# Varying a nanobody against ClpS

The target is the ATP-dependent Clp protease adaptor protein ClpS from Bacteroidota.

Target sequence: MNTPHIHIYAAVKPEEEHDVDVLTDVQQPWSLIVWNDEVNTFDWVIETLVDVCGHSEEQAEQCALMIHFKGKYAVKNGDYDTLKPMCDAITERGIGATVETVADK

Starting nanobody, numbered sequentially rather than by an antibody scheme: EVQLVESGGGLVQPGGSLTLSCAASGSTSGIVGMAWYRQAPGKKRELVAGISSRGLPLYMDSVKGRFTISRDNAKNSVYLQMNSLRAEDTAVYYCTARLEDRRGRLWGQYWGQGTLVTVSS

Predicted structure:
Amino acid sequence: MNTPHIHIYAAVKPEEEHDVDVLTDVQQPWSLIVWNDEVNTFDWVIETLVDVCGHSEEQAEQCALMIHFKGKYAVKNGDYDTLKPMCDAITERGIGATVETVADK
Amino acid sequence: EVQLVESGGGLVQPGGSLTLSCAASGSTSGIVGMAWYRQAPGKKRELVAGISSRGLPLYMDSVKGRFTISRDNAKNSVYLQMNSLRAEDTAVYYCTARLEDRRGRLWGQYWGQGTLVTVSS
Repeated sequence: MNTPHIHIYAAVKPEEEHDVDVLTDVQQPWSLIVWNDEVNTFDWVIETLVDVCGHSEEQAEQCALMIHFKGKYAVKNGDYDTLKPMCDAITERGIGATVETVADK
Repeated sequence: EVQLVESGGGLVQPGGSLTLSCAASGSTSGIVGMAWYRQAPGKKRELVAGISSRGLPLYMDSVKGRFTISRDNAKNSVYLQMNSLRAEDTAVYYCTARLEDRRGRLWGQYWGQGTLVTVSS
């Protein structure tokens, strides 16, 4: 039961003021998981992460190494609406990817 | 065909240090990364640390800050420097290498026979 949380300044008028002027509902419970397979090359995974996720080549190489040795890796965290188009772009390239919650992060 | 030979395992006291070595021989030009795994009695084999052919290291959280992986390209060797050893580091440590074929596809993984590390008083 994970509810998006915002920095609450409750309007019940406890009054009035609190040190948060803007209540925002920041929801970062999602991860873009990329899955290893024996078909996609190391360099193709790196190129995909640079092109789709905006990783530096070094970040993409670290991700690719983790994916290949651990079997999967969370390459980016964020909200669902940001991650889902990336996930779709990755899977269109033939690489396995999912968007999953990070509730137990 | 790639052969991997580990060495450097042994008995060490808690808080001590040990360096593992893994020498790769054979058709090593296709290696894209090498790693150390370990398996304690009754547990699943787990990744410890890895290093890409370009020298970029990675570490699992359980060993970060205590272990250092490095490579010597001239000797086709990878080293795991293990510091501040704990009883839970006791395991058989295995070296592994991931290879791509000539077309760049990731297709092979080779393993050494393992070297035993025991951390005990």

Nothing here is measured in a laboratory: every structure and every outcome is a computed prediction.

## The CDR loops and the target's helices

Variant 1 is Ser52→Thr/Arg54→Lys/Arg98→Leu. In the starting design, our first parent, Ser52 hydrogen-bonds to target Glu61 and touches Leu65, Arg54 forms salt bridges with target Asp43 and Glu61, and Arg98 rests on target Phe69. What is the expected effect on binding?

Result: Binding is predicted to be comparable, so the parent stays. Thr52 loses the hydrogen bond, Lys54 keeps only the Glu61 bridge, and Leu98 lies against target Phe42 and His68. Binder Met60 also leaves target Met66. New nonpolar packing may offset these losses.

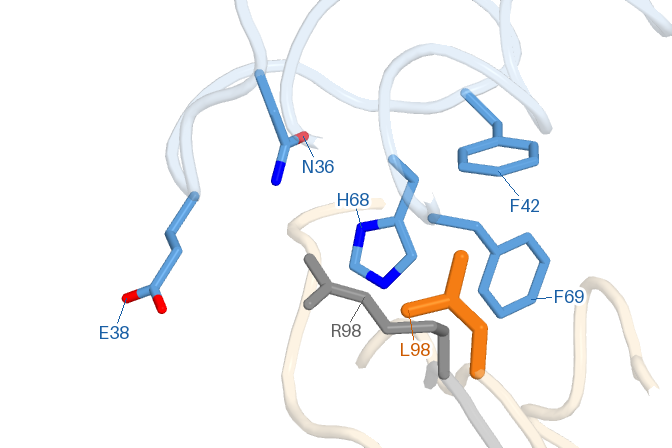
Arg98→Leu near target Phe42, His68 and Phe69, with the old side chain gray, the new one orange and target residues blue. These views use one predicted model apiece and draw its polar contacts as dashes; some don't hold up in repeat predictions, and the text doesn't count them.

Variant 2 is Gly33→Arg, in CDR1, where glycine only grazes target Leu65 and Phe69. Is it predicted to be a stronger or a weaker candidate?

Result: Neither; it seems equivalent in the model and is not kept. Arg33 reaches target Phe42, Leu65 and His68, hydrogen-bonding to the last. However, the nanobody shifts, and its Tyr37 and Thr96 lose hold of target Phe69, apparently trading one set of contacts for another.

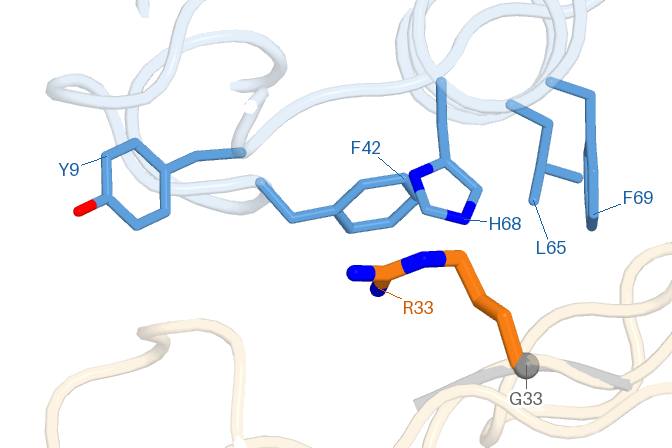
Gly33→Arg near target Phe42, Leu65, His68 and Phe69, with the parent laid onto the new pose.

Variant 3, Ser52→Val, removes the CDR2 hydroxyl beside target Glu61 and Leu65. How would it change the modelled interaction?

Result: It is predicted to weaken it, and no reliable bound arrangement emerges. Valine's side chain cannot hydrogen-bond to Glu61. Threonine also lost that bond without an overall penalty, so either its polarity helps or its companion mutations compensate.

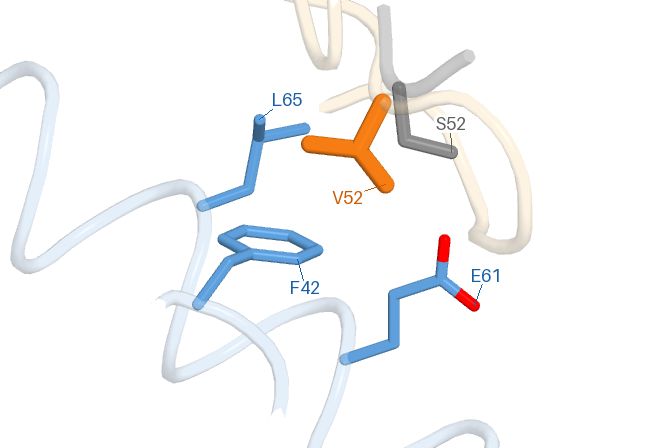
Ser52→Val, laid onto the parent's pose, beside target Phe42, Glu61 and Leu65.

Variant 4 is Arg54→Tyr/Leu58→Tyr/Glu100→Tyr. Besides the salt-bridging arginine, it replaces a leucine lying on target Leu65 and Met66 and a glutamate hydrogen-bonded to the backbone of target Phe42. Would predicted binding get stronger?

Result: No, it is expected to weaken, and the model cannot place the nanobody with confidence. Lost polar contacts or crowding by the rings could be responsible, but no single mutation can be blamed.

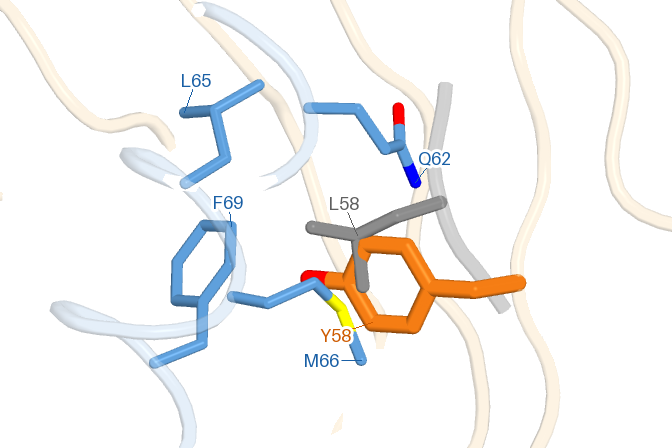
Leu58→Tyr beside target Gln62, Leu65, Met66 and Phe69.

Variant 5, Ser52→Glu, replaces the serine bonded to target Glu61 with an acid. Does the modelled binder become less sticky?

Result: Yes, it is predicted to be less sticky, with no dependable pose. A longer, negative side chain probably suits neither the space nor the charge next to Glu61.

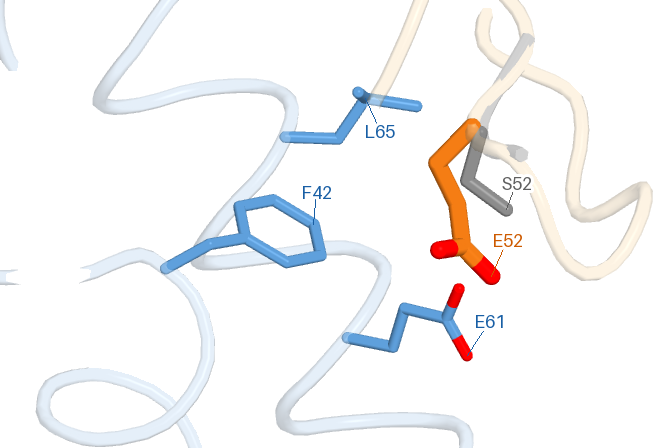
Ser52→Glu, laid onto the parent's pose, near target Phe42, Glu61 and Leu65.

## CDR2 and the surface around target Gln62

Variant 6, Leu58→Asn, puts an amide where the binder's leucine meets target Leu65 and Met66. What binding outcome is expected?

Result: Predicted binding is impaired, and the docking becomes uncertain. Asparagine is close to leucine in shape but polar, which likely makes it a poor partner for these greasy side chains.

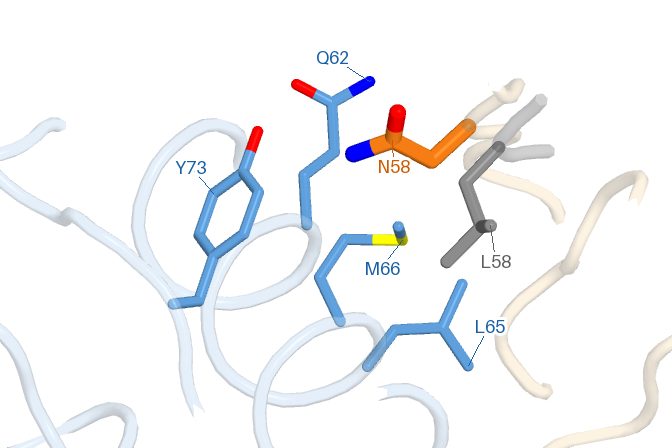
Leu58→Asn near target Gln62, Leu65, Met66 and Tyr73.

Variant 7 is Leu56→Ile. This binder leucine lies across target Glu58, Glu61 and Gln62. Does its isomer make a stronger or a weaker predicted candidate?

Result: Stronger, the prediction suggests, and it becomes the parent. Ile56 keeps the same partners, while binder Ser52 gains contact with target Phe42. Branching nearer the backbone may seat the loop better against the helix.

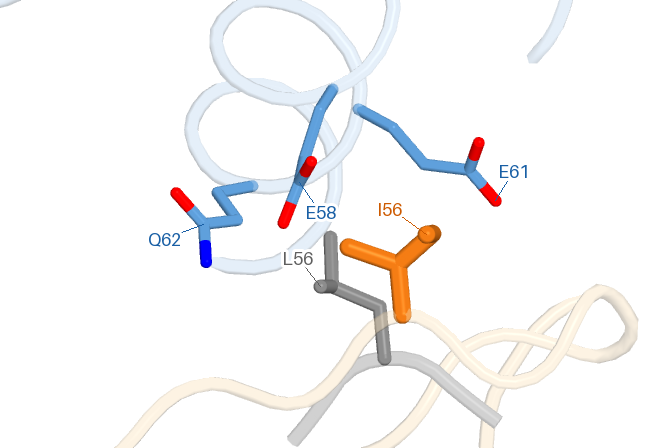
Leu56→Ile against target Glu58, Glu61 and Gln62.

## CDR3 at target Thr41 and Phe42

Variant 8 is Ser52→Asn/Glu100→Thr/Gly104→Thr. Ser52 now touches target Phe42, Glu61 and Leu65. Glu100 rests on target Thr41 and Phe42 and bonds to the latter's backbone, while Gly104 just brushes Thr41. How would the modelled interaction change?

Result: It is predicted to weaken greatly, leaving no trustworthy pose. Disturbing hydrogen bonds in both CDR2 and CDR3 is a plausible cause, though the mutations cannot be separated.

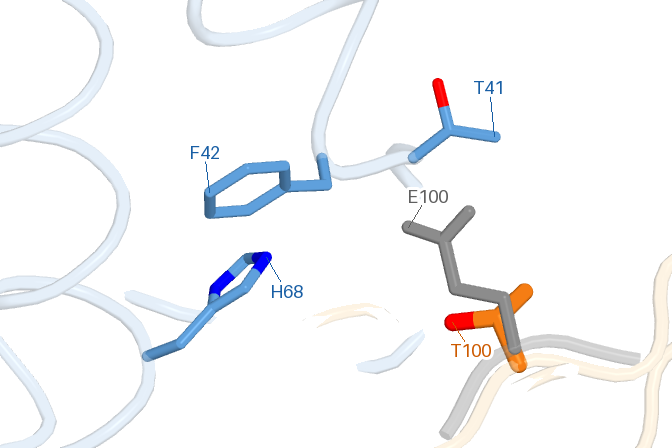
Glu100→Thr, laid onto the parent's pose, near target Thr41, Phe42 and His68.

Variant 9, Glu100→Ile, changes only the glutamate lying against target Thr41 and Phe42. Would predicted binding get stronger?

Result: No, it is expected to weaken, and the model settles on no convincing complex. Isoleucine offers nonpolar surface, but its side chain cannot accept a hydrogen bond from the Phe42 backbone, which is probably this position's main job.

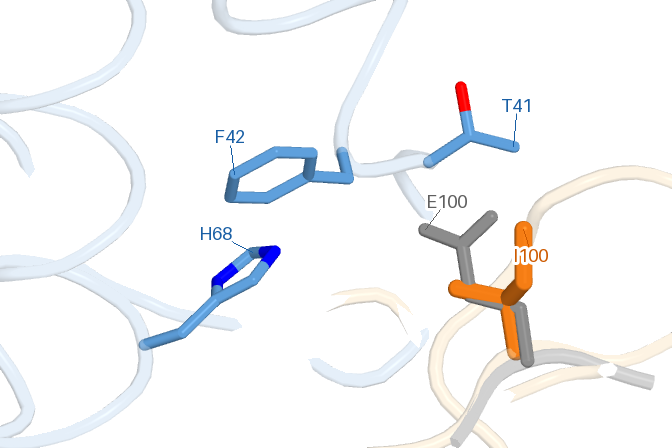
Glu100→Ile, laid onto the parent's pose, beside target Thr41, Phe42 and His68.

## The hydrophobic patch around target Leu65

Variant 10, Leu58→Ile, moves the branch point of the binder side chain covering target Leu65 and Met66. Does the modelled binder become less sticky?

Result: No, it is predicted to be far stickier, and this is the new parent. Ile58 keeps both partners and adds target Gln62. Elsewhere, binder Arg98 gains a hydrogen bond to the backbone of target Asn40, and Ser52 leaves target Phe42. Isoleucine seems to fit the helix better while preserving the nonpolar character that asparagine lacked.

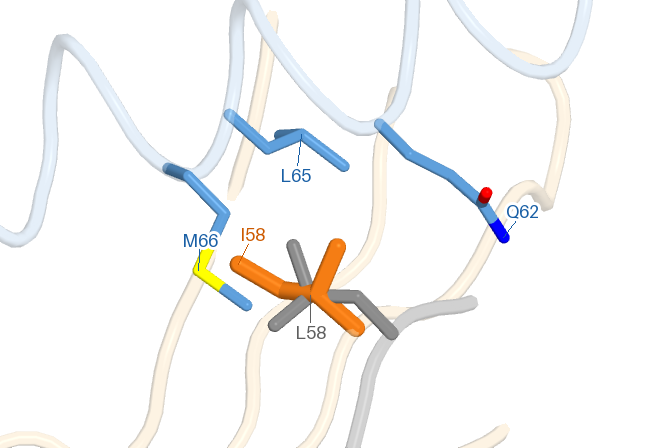
Leu58→Ile against target Gln62, Leu65 and Met66.

Variant 11 is Gly33→Ala/Arg98→Phe/Glu100→Asp. In this parent, Gly33 scarcely reaches target Phe69, Arg98 hydrogen-bonds to target His68 and the Asn40 backbone, and Glu100 still holds target Thr41 and Phe42. What is the expected effect on binding?

Result: Predicted binding improves, and all three mutations are carried forward. Ala33 meets target Phe69, and Phe98 nestles against target Phe42 and His68. Asp100 no longer packs against Phe42 but keeps the backbone bond and the Thr41 contact. Added nonpolar and aromatic packing may outweigh the loss of Arg98's bonds and of binder Trp107's contacts with target Glu38 and Thr41, but the credit belongs to the set.

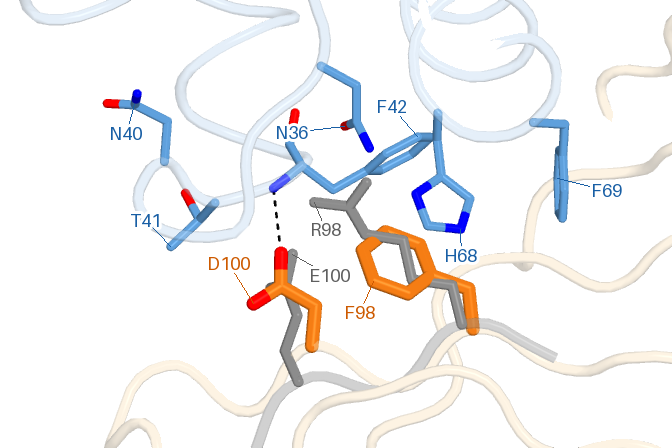
Arg98→Phe/Glu100→Asp near target Asn40, Thr41, Phe42, His68 and Phe69.

Variant 12 is Ile56→Val/Ile58→Met/Phe98→Leu. The two isoleucines cover the target helix from Glu58 to Met66, and the phenylalanine touches target Phe42 and His68. Is this a stronger or a weaker predicted candidate?

Result: Much weaker, according to the model. Val56 keeps the same neighbours, Met58 exchanges target Gln62 for Phe69, and Leu98 touches His68 but not Phe42. Every replacement is hydrophobic, so shape probably matters at one or more of these positions.

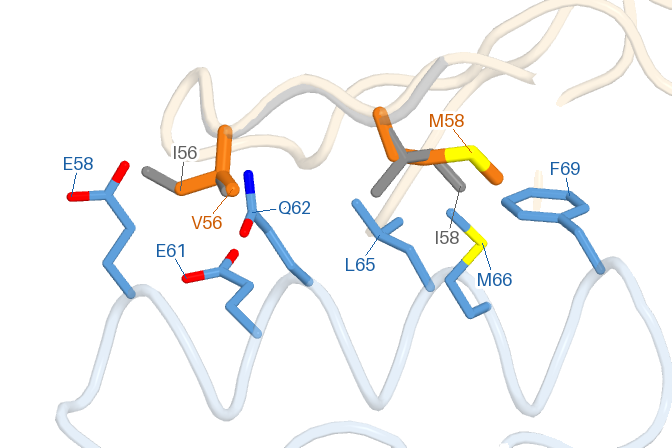
Ile56→Val/Ile58→Met along target Glu58, Glu61, Gln62, Leu65, Met66 and Phe69.

## Along the CDR3 loop

Variant 13, Gly108→Thr, alters a binder residue that makes no lasting contact with the target. How would it change the modelled interaction?

Result: It is predicted to weaken it sharply. Thr108 has no steady partner either, but its neighbours rearrange: Gln109 loses a hydrogen bond to target His68, while Trp107 moves against His68 and bonds to the backbone of target Asp37. Glycine may permit a loop shape that threonine disfavors.

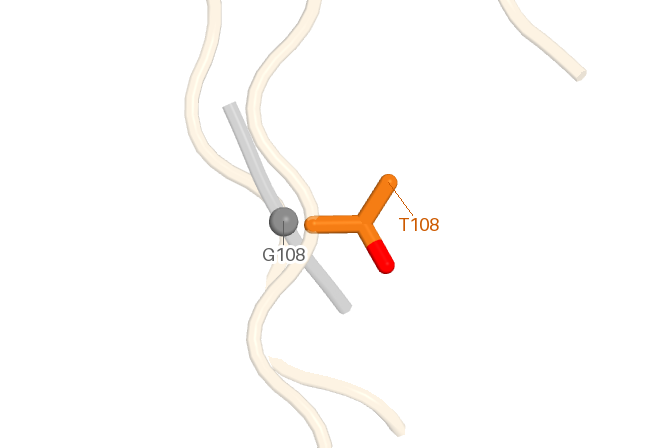
Gly108→Thr, with no target residue close enough to be drawn.

Variant 14, Asp100→Gly, removes the binder side chain that touches target Thr41 and bonds to the Phe42 backbone. Would predicted binding get stronger?

Result: No, it is expected to become far weaker. Gly100 makes no stable contact, binder Phe98 loses target Phe42, and Gln109 loses its bond to target His68. The carboxylate likely anchors the wider loop, consistent with only glutamate and aspartate faring well here.

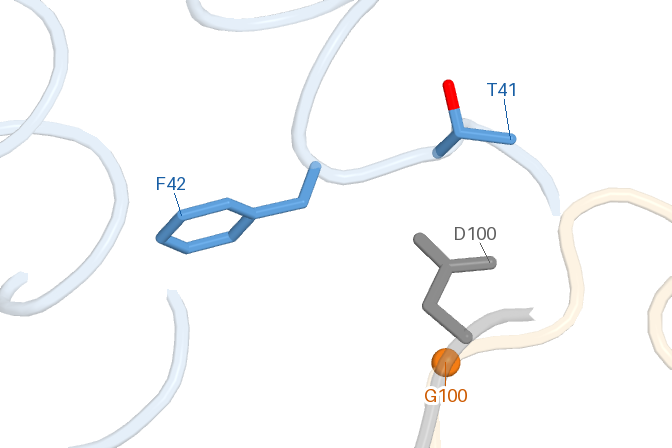
Asp100→Gly beside target Thr41 and Phe42.

## The target helix from Gln62 to Phe69

Variant 15, Ala35→Trp, enlarges a CDR1 residue that sits against target Phe69. Does the modelled binder become less sticky?

Result: Yes, far less sticky by prediction, and no credible pose remains. Phe69 is already surrounded by binder Ala33, Tyr37 and Leu47, so there is probably no room for an indole ring.

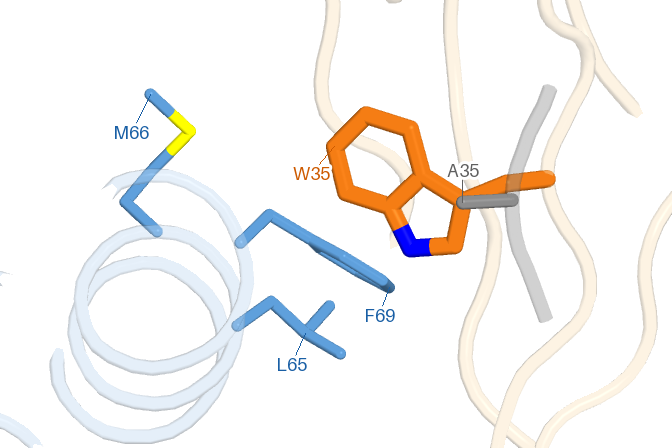
Ala35→Trp near target Leu65, Met66 and Phe69.

Variant 16, Ile58→Leu, restores the original binder residue where isoleucine touches target Gln62, Leu65 and Met66. What binding outcome is expected?

Result: Predicted binding is greatly impaired. Leu58 keeps Leu65 and Met66 but loses Gln62, and binder Met60 slips off target Lys70. This mirrors variant 10, suggesting that isoleucine's shape still matters after the changes in CDR1 and CDR3.

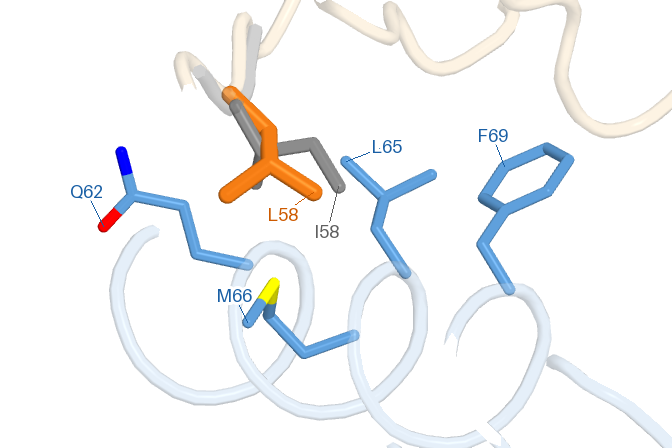
Ile58→Leu beside target Gln62, Leu65, Met66 and Phe69.

Variant 17, Gln109→Ile, replaces the CDR3 amide that hydrogen-bonds to target His68. Is it predicted to be a stronger or a weaker candidate?

Result: Far weaker, the model suggests. Ile109 only skims His68, and new packing between binder Asp100 and target Phe42 does not compensate. The missing hydrogen bond is the likely cause, and it also disappears in variants 13 and 14.

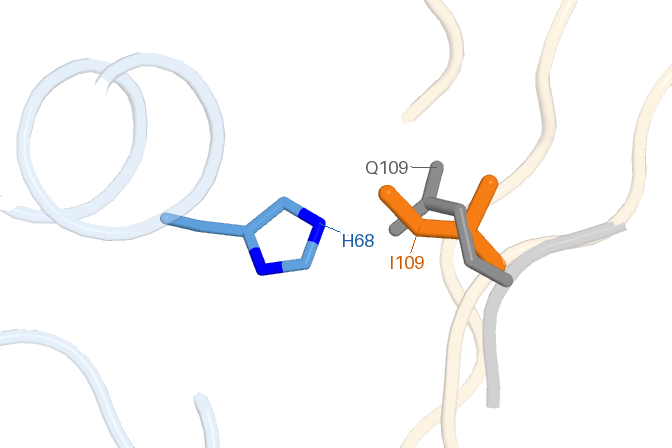
Gln109→Ile beside target His68, with the parent laid onto the new pose.

## The whole interface

The best design is variant 11, predicted to bind far better than the start. It carries Gly33→Ala/Leu56→Ile/Leu58→Ile/Arg98→Phe/Glu100→Asp.

Final sequence: EVQLVESGGGLVQPGGSLTLSCAASGSTSGIVAMAWYRQAPGKKRELVAGISSRGIPIYMDSVKGRFTISRDNAKNSVYLQMNSLRAEDTAVYYCTAFLDDRRGRLWGQYWGQGTLVTVSS

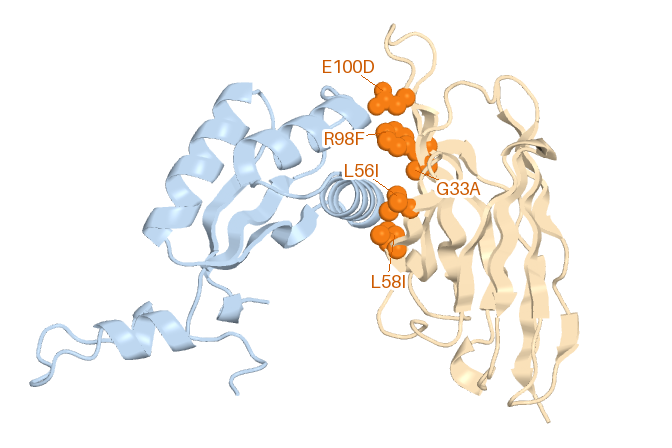
The final complex, with the target pale blue, the binder pale orange and side chains that differ from the start as orange spheres.

Along the target helix from Glu58 to Met66, the predictions favor isoleucine at binder positions 56 and 58. Each helps as a single mutation, especially at 58, where even leucine does much worse. Target Glu61 is met by a small polar Ser52 and a positive Arg54. Target Phe69 sits among binder Ala33, Ala35, Tyr37 and Leu47, with Met60 covering target Met66 and Lys70, so the framework carries part of the interface.

In CDR3, the predictions favor a carboxylate at 100 for the target's Phe42 backbone, glycine at 108, and glutamine at 109 for target His68. Phe98 suits the surface formed by Phe42 and His68, although its benefit, like that of Ala33 and of aspartate over glutamate, is never isolated.

The predictions argue against bulk at binder position 35, valine or glutamate at 52, a polar amide at 58, and nonpolar replacements at 100 or 109. They also counsel care with Gly108, which seems to shape the loop without steadily touching the target.